# Mutations in an antibody Fv directed at a bacterial ArsR-type protein

A glutamate in a loop between two helices marked the site on the target, a bacterial HTH arsR-type domain-containing protein. Around it, charged side chains mingled with small hydrophobic ones.

Target sequence: MPHDDDAVWRALANPLRRAILDVLRTGPRTTGELVEALETSRHVVMQHLGVLREADLVLVEPRGRKRVNHLNPVPIQQIHQRWVAHYEENWAAALVGLKHAVEGAGQEDEDVG

Starting Fv: VH: EVQLQQSGAELVKAGASVKLSCPASGLDFTELFLHWVKQRPEQGLEWIGRIDAYDGDTKFDPKFQGKATITADTSSNTAYLQLSSLTSEDTAVYYCARFSAVKERYWGQGTTLTVSS VL: DIQMTQSSSSFSVSLGDRVTITCKATEDVANLLAWYQQKPGSAPRLLISGGTTLSTGVPSRFSGSGSGKDYTLSITSLQTEDVATYYCQQHLNLPATFGGGTKLEIK

The predicted pose of the binder on its target:
Amino acid sequence: MPHDDDAVWRALANPLRRAILDVLRTGPRTTGELVEALETSRHVVMQHLGVLREADLVLVEPRGRKRVNHLNPVPIQQIHQRWVAHYEENWAAALVGLKHAVEGAGQEDEDVG
Amino acid sequence: EVQLQQSGAELVKAGASVKLSCPASGLDFTELFLHWVKQRPEQGLEWIGRIDAYDGDTKFDPKFQGKATITADTSSNTAYLQLSSLTSEDTAVYYCARFSAVKERYWGQGTTLTVSS
Amino acid sequence: DIQMTQSSSSFSVSLGDRVTITCKATEDVANLLAWYQQKPGSAPRLLISGGTTLSTGVPSRFSGSGSGKDYTLSITSLQTEDVATYYCQQHLNLPATFGGGTKLEIK
Repeated sequence: MPHDDDAVWRALANPLRRAILDVLRTGPRTTGELVEALETSRHVVMQHLGVLREADLVLVEPRGRKRVNHLNPVPIQQIHQRWVAHYEENWAAALVGLKHAVEGAGQEDEDVG
Repeated sequence: EVQLQQSGAELVKAGASVKLSCPASGLDFTELFLHWVKQRPEQGLEWIGRIDAYDGDTKFDPKFQGKATITADTSSNTAYLQLSSLTSEDTAVYYCARFSAVKERYWGQGTTLTVSS
Repeated sequence: DIQMTQSSSSFSVSLGDRVTITCKATEDVANLLAWYQQKPGSAPRLLISGGTTLSTGVPSRFSGSGSGKDYTLSITSLQTEDVATYYCQQHLNLPATFGGGTKLEIK
């Protein structure tokens, strides 16, 4: 497994980190705004943001004493393209097979999809 | 043990100002977001504003801009709500609260403010 | 600003009933929604955080569900101590607005 893929999967395997990403999906937030919204300590949010930043899931824009956090969807897109899209094709093949079994052999060739 | 021990009831003349206090104990004060909530008699809860005790940043509902000021004093671990130009519409119970899920949310007992003519 | 609407201002209920209170937001609140119980003369008490997480010491007959803009508080087997007013609150964005409240009264 590529090293970057492992970091993204580890980062997504935590409910608080997923909640951070869900909040950032609605717009960028300062670290203080994340602490407030997610109802946890500042130190815990900063620790999790570090993990998300290392996985390239969050980009940080410094502004004086504040840090504005932005969602970076690129690593999630890469997981989708590598894994999820592959399984969607397998589902299509499975559904074609099921349709063929239900309807008999003669009509399946026309509904490739 | 976390406590938000609000100041006692106030009876204040219309047109004056009042400053309500919310001493906090049992937590690192700089980790707190202190919120103020208004509840008129027989009415619902109305969010006024909050202060981030870490950096002193405040945010308010637009309805309270110019009416309310929120401050914090880290030396006494106390948040304050100041209300100016009091009218009968300001007669209410005022709650301070900490909205954090790491520990249970903590509400003060409320301070009853009565504005007399 | 995100506005919160509770479907009813009051319900008349019987002991043992299942009660459902709904709360609708004008925007997706990303499950950053709390439910409170308030009895006369007392501060609000947190029941549910994060849309579904039961607060410490809250009886299991309370549950929260929903997502996006639509959230529900359920009380199974209503008890006399459940007579109160119930509020939802979103805390995704400031102002951290409350619903208008739903008062439960025993028939």

All structures and binding effects were computed, and none was measured. Binder residues are labelled heavy or light and numbered sequentially along each chain; residues without a chain label belong to the target.

In the starting model, heavy F33, heavy H35, heavy R50 and light L94 surrounded E36, while heavy R105 paired with the loop glutamate, E39. The heavy chain also reached R42 and K66, and the light chain met V23, R25, T26, R29 and A37. Each trial mutated the working design, the best variant found up to that point.

## Trial 1: heavy S100V and light L94F

Heavy S100 in CDR-H3 grazed E39, and light L94 in CDR-L3 rested against E36. Upon mutation to valine and phenylalanine, respectively, the complex was predicted to form less readily, and both were dropped.

The phenylalanine still met E36, but the valine had no lasting partner. Although heavy K59 gained a salt bridge to E33, light H91 lost its hydrogen bond to the A37 backbone. Added bulk at either position may have disturbed the fit.

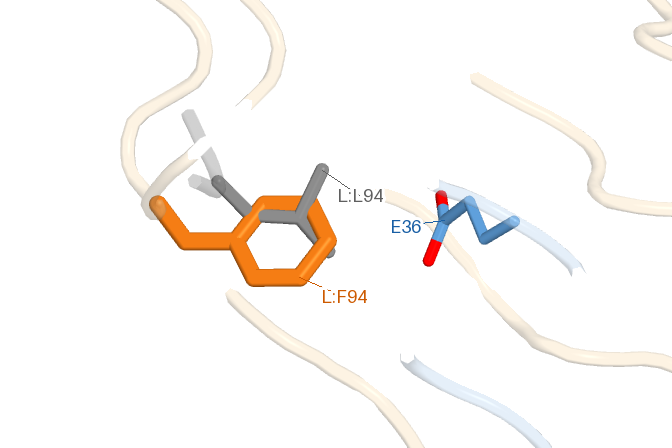
Light L94F beside target E36, with the old side chain gray, the new one orange and the target's residues blue. The close-ups each come from a single predicted structure, whose polar contacts are dashed; only those that persist from model to model count as bonds in the text.

## Trial 2: heavy D57P

Heavy D57 in CDR-H2 formed a salt bridge with K66. Per the model, binding moved neither up nor down with proline there, and the aspartate stayed.

Proline made no stable contact, and the hydrogen bond from heavy H35 to E36 and the packing of heavy Y54 against R42 also lapsed. The K66 bridge therefore seemed dispensable, as exposed ion pairs often are.

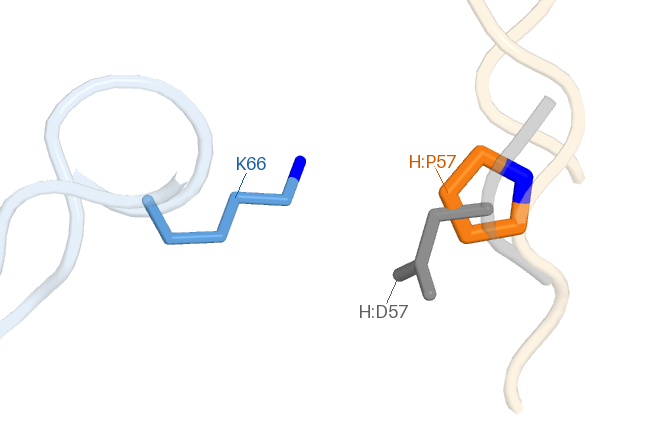
Heavy D57P with target K66.

## Trial 3: heavy E31D, heavy R50N, light D28P and light N93Q

Heavy E31 in CDR-H1 brushed S41 and R42, and heavy R50 in CDR-H2 bridged to E36. Light D28 in CDR-L1 paired with R25, and light N93 in CDR-L3 hydrogen-bonded to R29. Once the mutations were made, the modelled interaction was undermined, and the set was discarded.

Heavy D31 lay against S41, but heavy N50 offered E36 only a hydrogen bond, light P28 released R25, and light Q93 scarcely reached R29. Lost charge pairing was a likely cause, though no mutation was isolated.

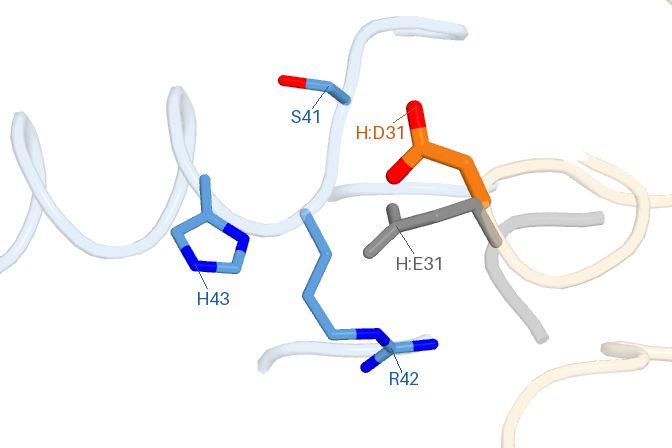
Heavy E31D with target S41, R42 and H43.

## Trial 4: heavy Y54W, heavy D57V, heavy V102L and light D28S

Heavy Y54 in CDR-H2 leaned on R42, and heavy V102 in CDR-H3 skimmed E39 and T40. Heavy D57 and light D28 paired with K66 and R25, respectively. Predicted affinity decreased following these mutations, so the starting design remained.

Heavy W54 kept the R42 contact and heavy L102 grazed E39, but both salt bridges vanished. Since losing the K66 bridge had been tolerated, the R25 bridge was the likelier loss to matter.

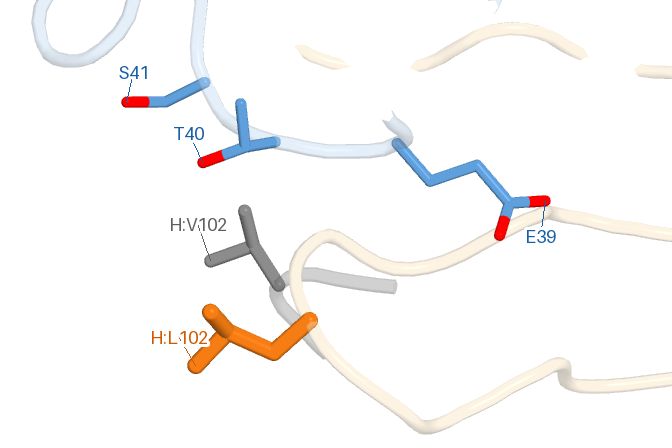
Heavy V102L with target E39, T40 and S41.

## Trial 5: heavy D55S and light L92A

Heavy D55 in CDR-H2 only just reached K66, while light L92 in CDR-L3 covered V23 and T26. The pair amounted to a downgrade in computed binding and was not kept.

Heavy S55 had no stable partner, and the K66 bridge lapsed. Light A92 made a backbone hydrogen bond to R29 but gave up the leucine's packing. New contacts from light A30 to D22 and light L32 to V23 may not have replaced that hydrophobic cover.

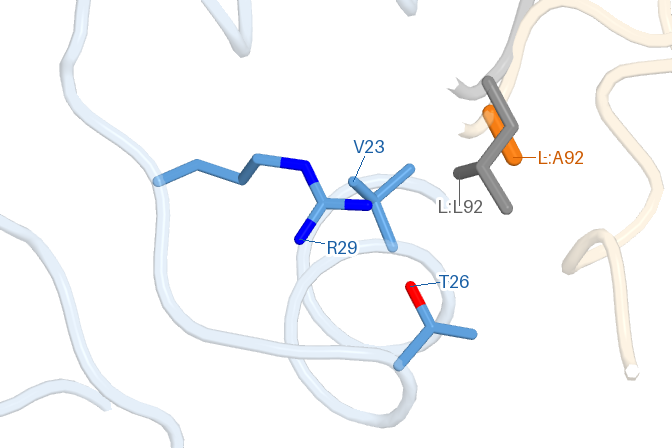
Light L92A with target V23, T26 and R29.

## Trial 6: heavy D55N

Heavy D55, at the fringe of K66, was replaced by its neutral amide. Upon this mutation, the complex was predicted to form more readily, and the variant became the working design.

The asparagine held no target residue. Light A30 settled against D22, while heavy H35 lost its bond to E36. K66 parted from both heavy D57 and the like-charged heavy K59. Relief of that repulsion had also occurred in trials without a gain, so the contacts did not clearly explain the result.

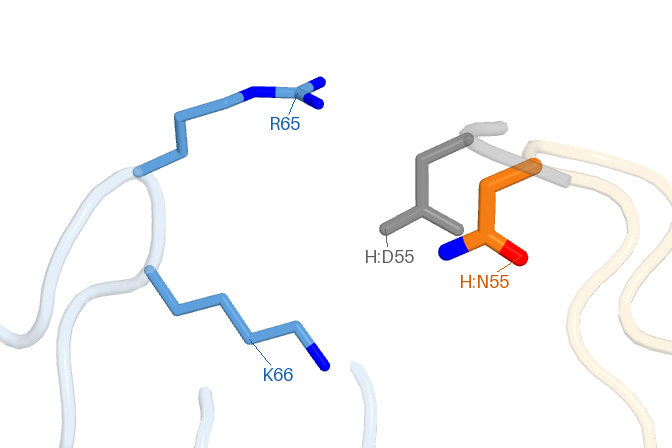
Heavy D55N with target R65 and K66.

## Trial 7: heavy F33Y and light L92M

Heavy F33 in CDR-H1 lay across V35 and E36, and light L92 across V23 and T26. Per the model, binding moved sharply downward after these mutations, and neither was retained.

Both new side chains kept the same partners, while heavy D52 lost its salt bridge to R42. A poorly accommodated tyrosine hydroxyl or a more flexible methionine could have been costly, but the contacts left the size of the drop unexplained.

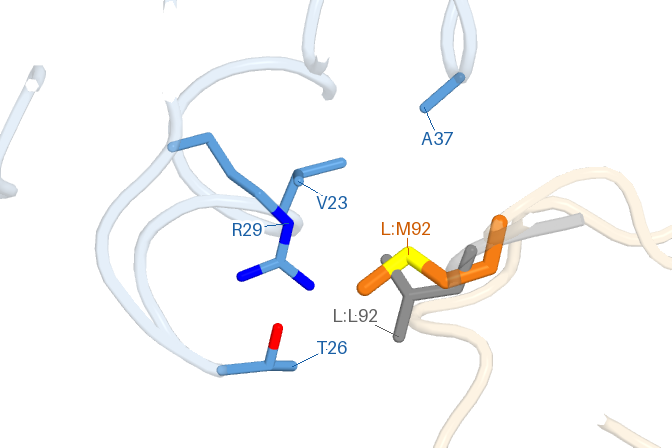
Light L92M with target V23, T26, R29 and A37.

## Trial 8: heavy Y54F and heavy R105Y

Heavy Y54 rested on R42, and heavy R105 in CDR-H3 paired with E39. Once both were mutated, the predicted interaction was preserved, and the working design stood.

Neither new ring engaged the target steadily. Heavy H35 now hydrogen-bonded to E39 and heavy K59 bridged to E36, which may have offset the missing arginine.

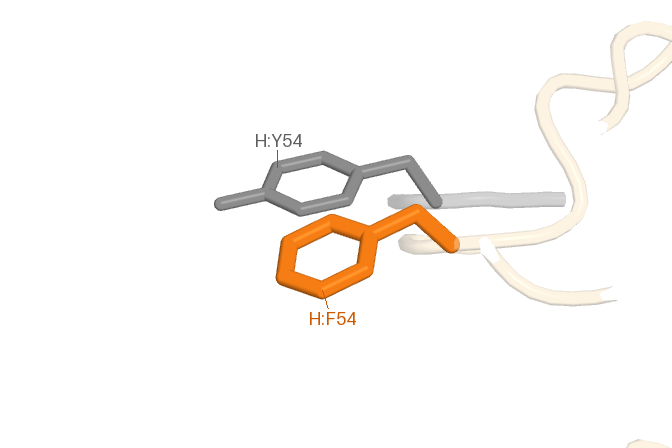
Heavy Y54F, with the old binder laid onto the new pose and no target residue near enough to draw.

## Trial 9: heavy Y54W and light L32I

Heavy Y54 contacted R42, and light L32 in CDR-L1 sat on the hydrophobic patch of V23, A37 and L38. Computed affinity increased following the mutations, and both were carried forward.

Heavy W54 had no lasting contact, and heavy D52 released R42. Light I32 retained V23 and A37, while light H91 gained packing with A37 and light L92 with R29. The β-branched isoleucine may have let CDR-L3 sit closer, although its effect was not separated from the tryptophan's.

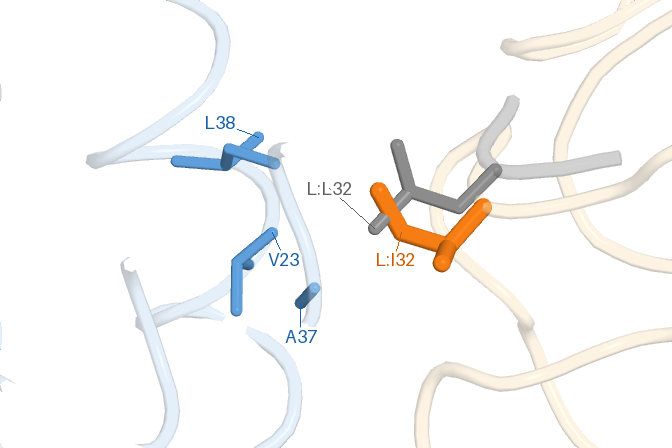
Light L32I with target V23, A37 and L38.

## Trial 10: light I32F

Light I32, touching V23 and A37, was enlarged to phenylalanine. This was a large downgrade to predicted binding, and isoleucine was kept.

The ring additionally reached L38, and some heavy-chain contacts returned, but light H91 and light L92 lost their newly gained packing. The patch apparently suited a compact aliphatic group, with a ring crowding out its neighbours.

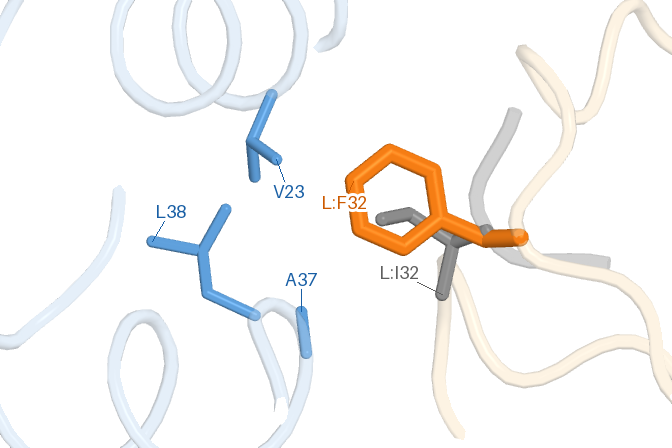
Light I32F with target V23, A37 and L38.

## Trial 11: heavy W54Y, heavy K103E, heavy R105H and light N31F

In CDR-H3, heavy K103 lay against E39 and heavy R105 bridged to it. Heavy W54 and light N31, in CDR-L1, had no stable partners. Upon mutation, the complex was predicted to form more readily, and the whole set entered the working design.

The pose shifted. Heavy E103 hydrogen-bonded to T40 and light F31 met D22, while heavy Y54 and heavy H105 stayed unengaged. Heavy E31 bonded to the R42 backbone, and heavy F33 gained V35 and E39, as the light chain gave up some packing on A37 and T26. The benefit probably reflected this reseating and could not be assigned to one mutation.

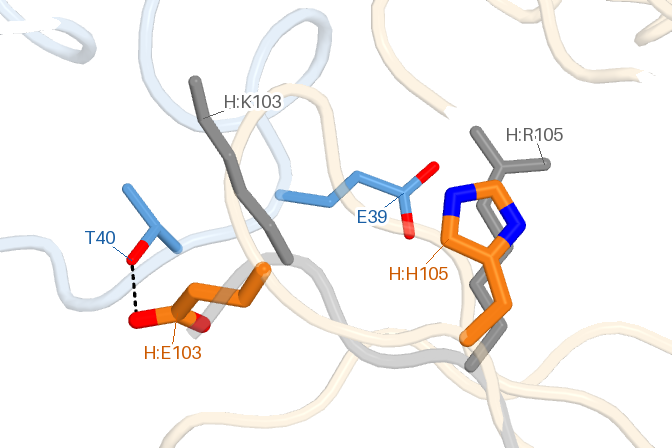
Heavy K103E and heavy R105H with target E39 and T40, the old binder laid onto the new pose.

## Trial 12: light H91F

Light H91 in CDR-L3 now only brushed A37 and E39. Per the model, binding moved neither up nor down with phenylalanine, so histidine stayed.

The new ring lay against E39 without altering other contacts. Nonpolar contact with a charged residue presumably offered little.

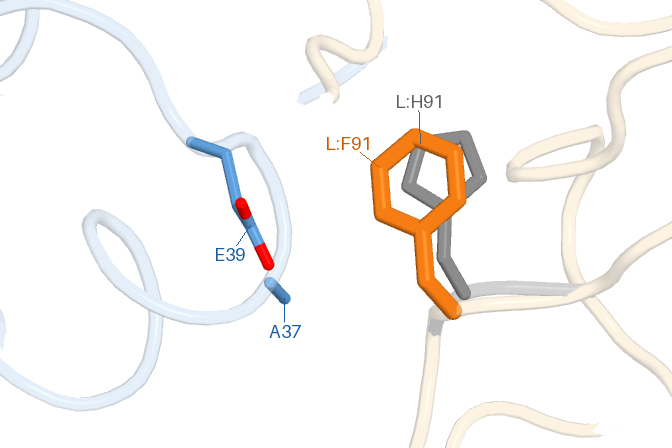
Light H91F with target A37 and E39.

## Trial 13: heavy R98K, heavy F99E, heavy E103N and light N93Q

In CDR-H3, heavy R98 bonded to the E39 backbone, heavy F99 grazed E39, and heavy E103 bonded to T40. Light N93 bonded to R29. Once these were mutated, the computed interaction was weakened, and the set was rejected.

Those hydrogen bonds disappeared, heavy E99 placed a negative charge beside E39, and the pose shifted. Heavy H105 gained a bond to E39, but heavy F33 and heavy H35 lost interactions with it. Repulsion and lost bonds plausibly both contributed.

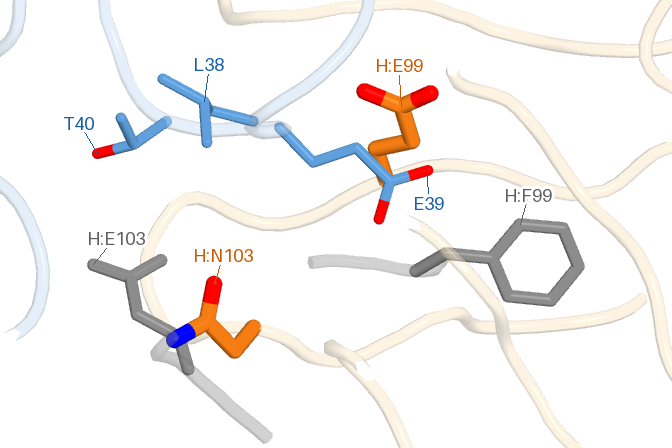
Heavy E103N and heavy F99E with target L38, E39 and T40.

## Trial 14: heavy F99W

Heavy F99, in marginal contact with E39, became tryptophan. Predicted affinity was maintained, and the mutation was not adopted.

The indole also merely skimmed E39, while heavy S100 gained a hydrogen bond to the L38 backbone. The position seemed to have room for a larger neutral ring.

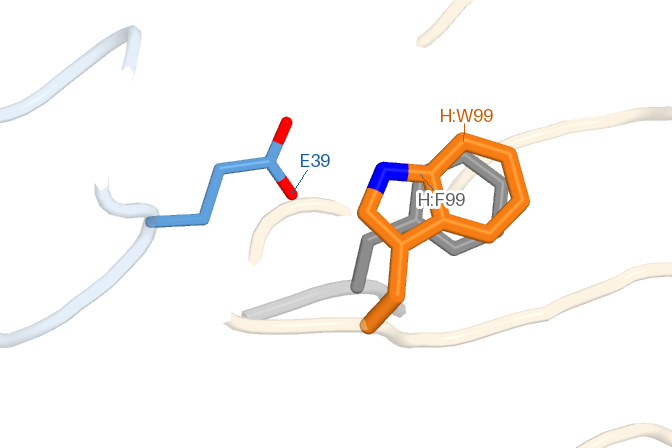
Heavy F99W with target E39.

## Trial 15: light F31N

Light F31, resting on D22, was returned to asparagine. The reversion was neutral for modelled binding, and phenylalanine remained.

Asparagine hardly reached D22, suggesting that this packing mattered little and that the gain in trial 11 owed more to the heavy-chain mutations.

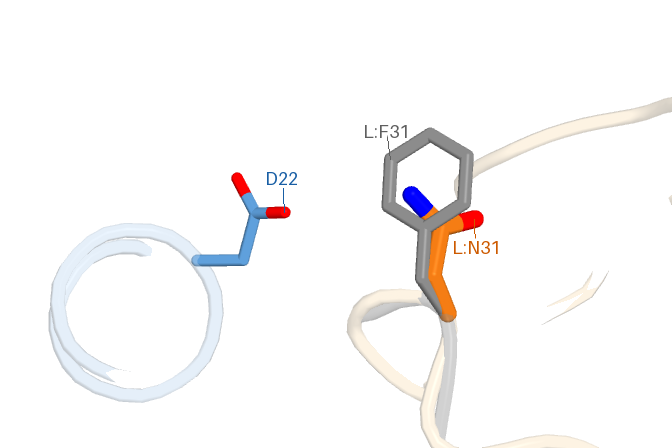
Light F31N with target D22.

## Trial 16: heavy R50H, heavy K59L, heavy E103K and light D28N

Heavy R50 and heavy K59 in CDR-H2 both bridged to E36, and heavy E103 bonded to T40. Light D28 paired with R25 and touched T26. Upon mutation, the complex was predicted to form far less readily, and the variant was discarded.

Heavy H50 and light N28 kept only packing, with E36 and T26 respectively. Heavy L59 disengaged, and heavy K103 grazed T40. Removing complementary charges from both chains at once probably drove the loss.

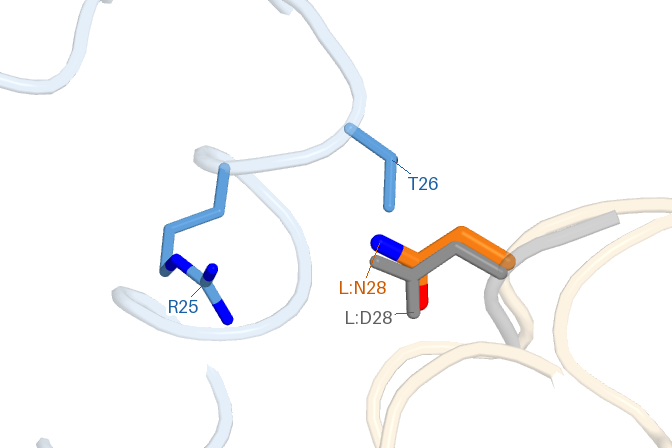
Light D28N with target R25 and T26.

## Trial 17: light L94M

Light L94 by now made only glancing contact with E36. Per the model, binding stayed level with methionine, and leucine was retained.

Methionine brushed E36 and E39, consistent with a peripheral position in this pose.

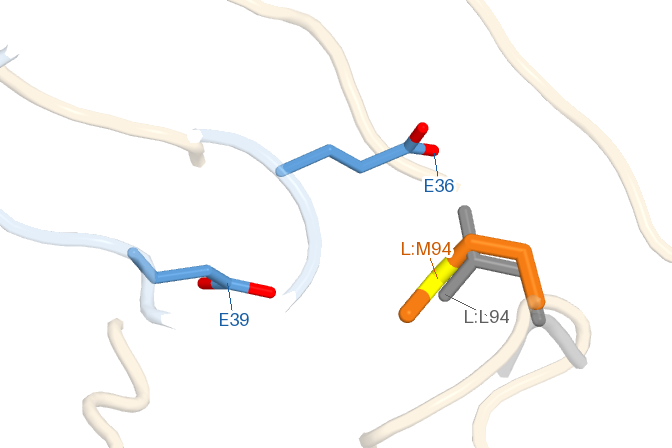
Light L94M with target E36 and E39.

## The resulting design

The best design was that of trial 11, whose predicted binding far surpassed the start. It carried heavy D55N, heavy K103E, heavy R105H, light N31F and light L32I, and its interface was modelled with confidence.

Final Fv: VH: EVQLQQSGAELVKAGASVKLSCPASGLDFTELFLHWVKQRPEQGLEWIGRIDAYNGDTKFDPKFQGKATITADTSSNTAYLQLSSLTSEDTAVYYCARFSAVEEHYWGQGTTLTVSS VL: DIQMTQSSSSFSVSLGDRVTITCKATEDVAFILAWYQQKPGSAPRLLISGGTTLSTGVPSRFSGSGSGKDYTLSITSLQTEDVATYYCQQHLNLPATFGGGTKLEIK

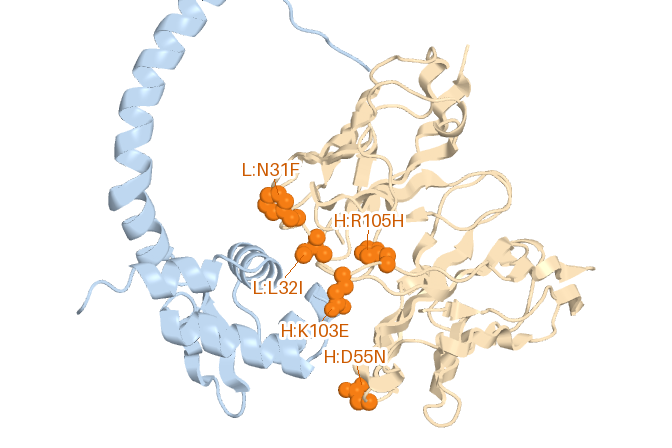
The whole final complex, with the target pale blue, the binder pale orange and side chains that differ from the start as orange spheres.

## What the target wanted from a binder

The predictions favored matched charges: basic heavy R50 and heavy K59 facing E36, and acidic light D28 facing R25. Around the E39 loop, they favored hydrogen bonding and packing, with no need for a salt bridge. Heavy H35 bonded to E39, heavy R98 and heavy S100 to its backbone, and heavy E103 to T40, while aromatic heavy F33 spanned V35, E36 and E39. Near V23, they favored branched aliphatic side chains, light I32 and light L92, with the short amide of light N93 bonding to R29. Most of these preferences were inferred from combined mutations.

Single mutations supported asparagine over aspartate at heavy 55 and argued strongly against phenylalanine at light 32. Less directly, the predictions disfavored removing the E36 or R25 salt bridges, placing an acid at heavy 99 beside E39, and combining tyrosine at heavy 33 with methionine at light 92. Pairing with K66 appeared unnecessary, and larger rings at light 31, light 91 or heavy 99 brought no predicted gain.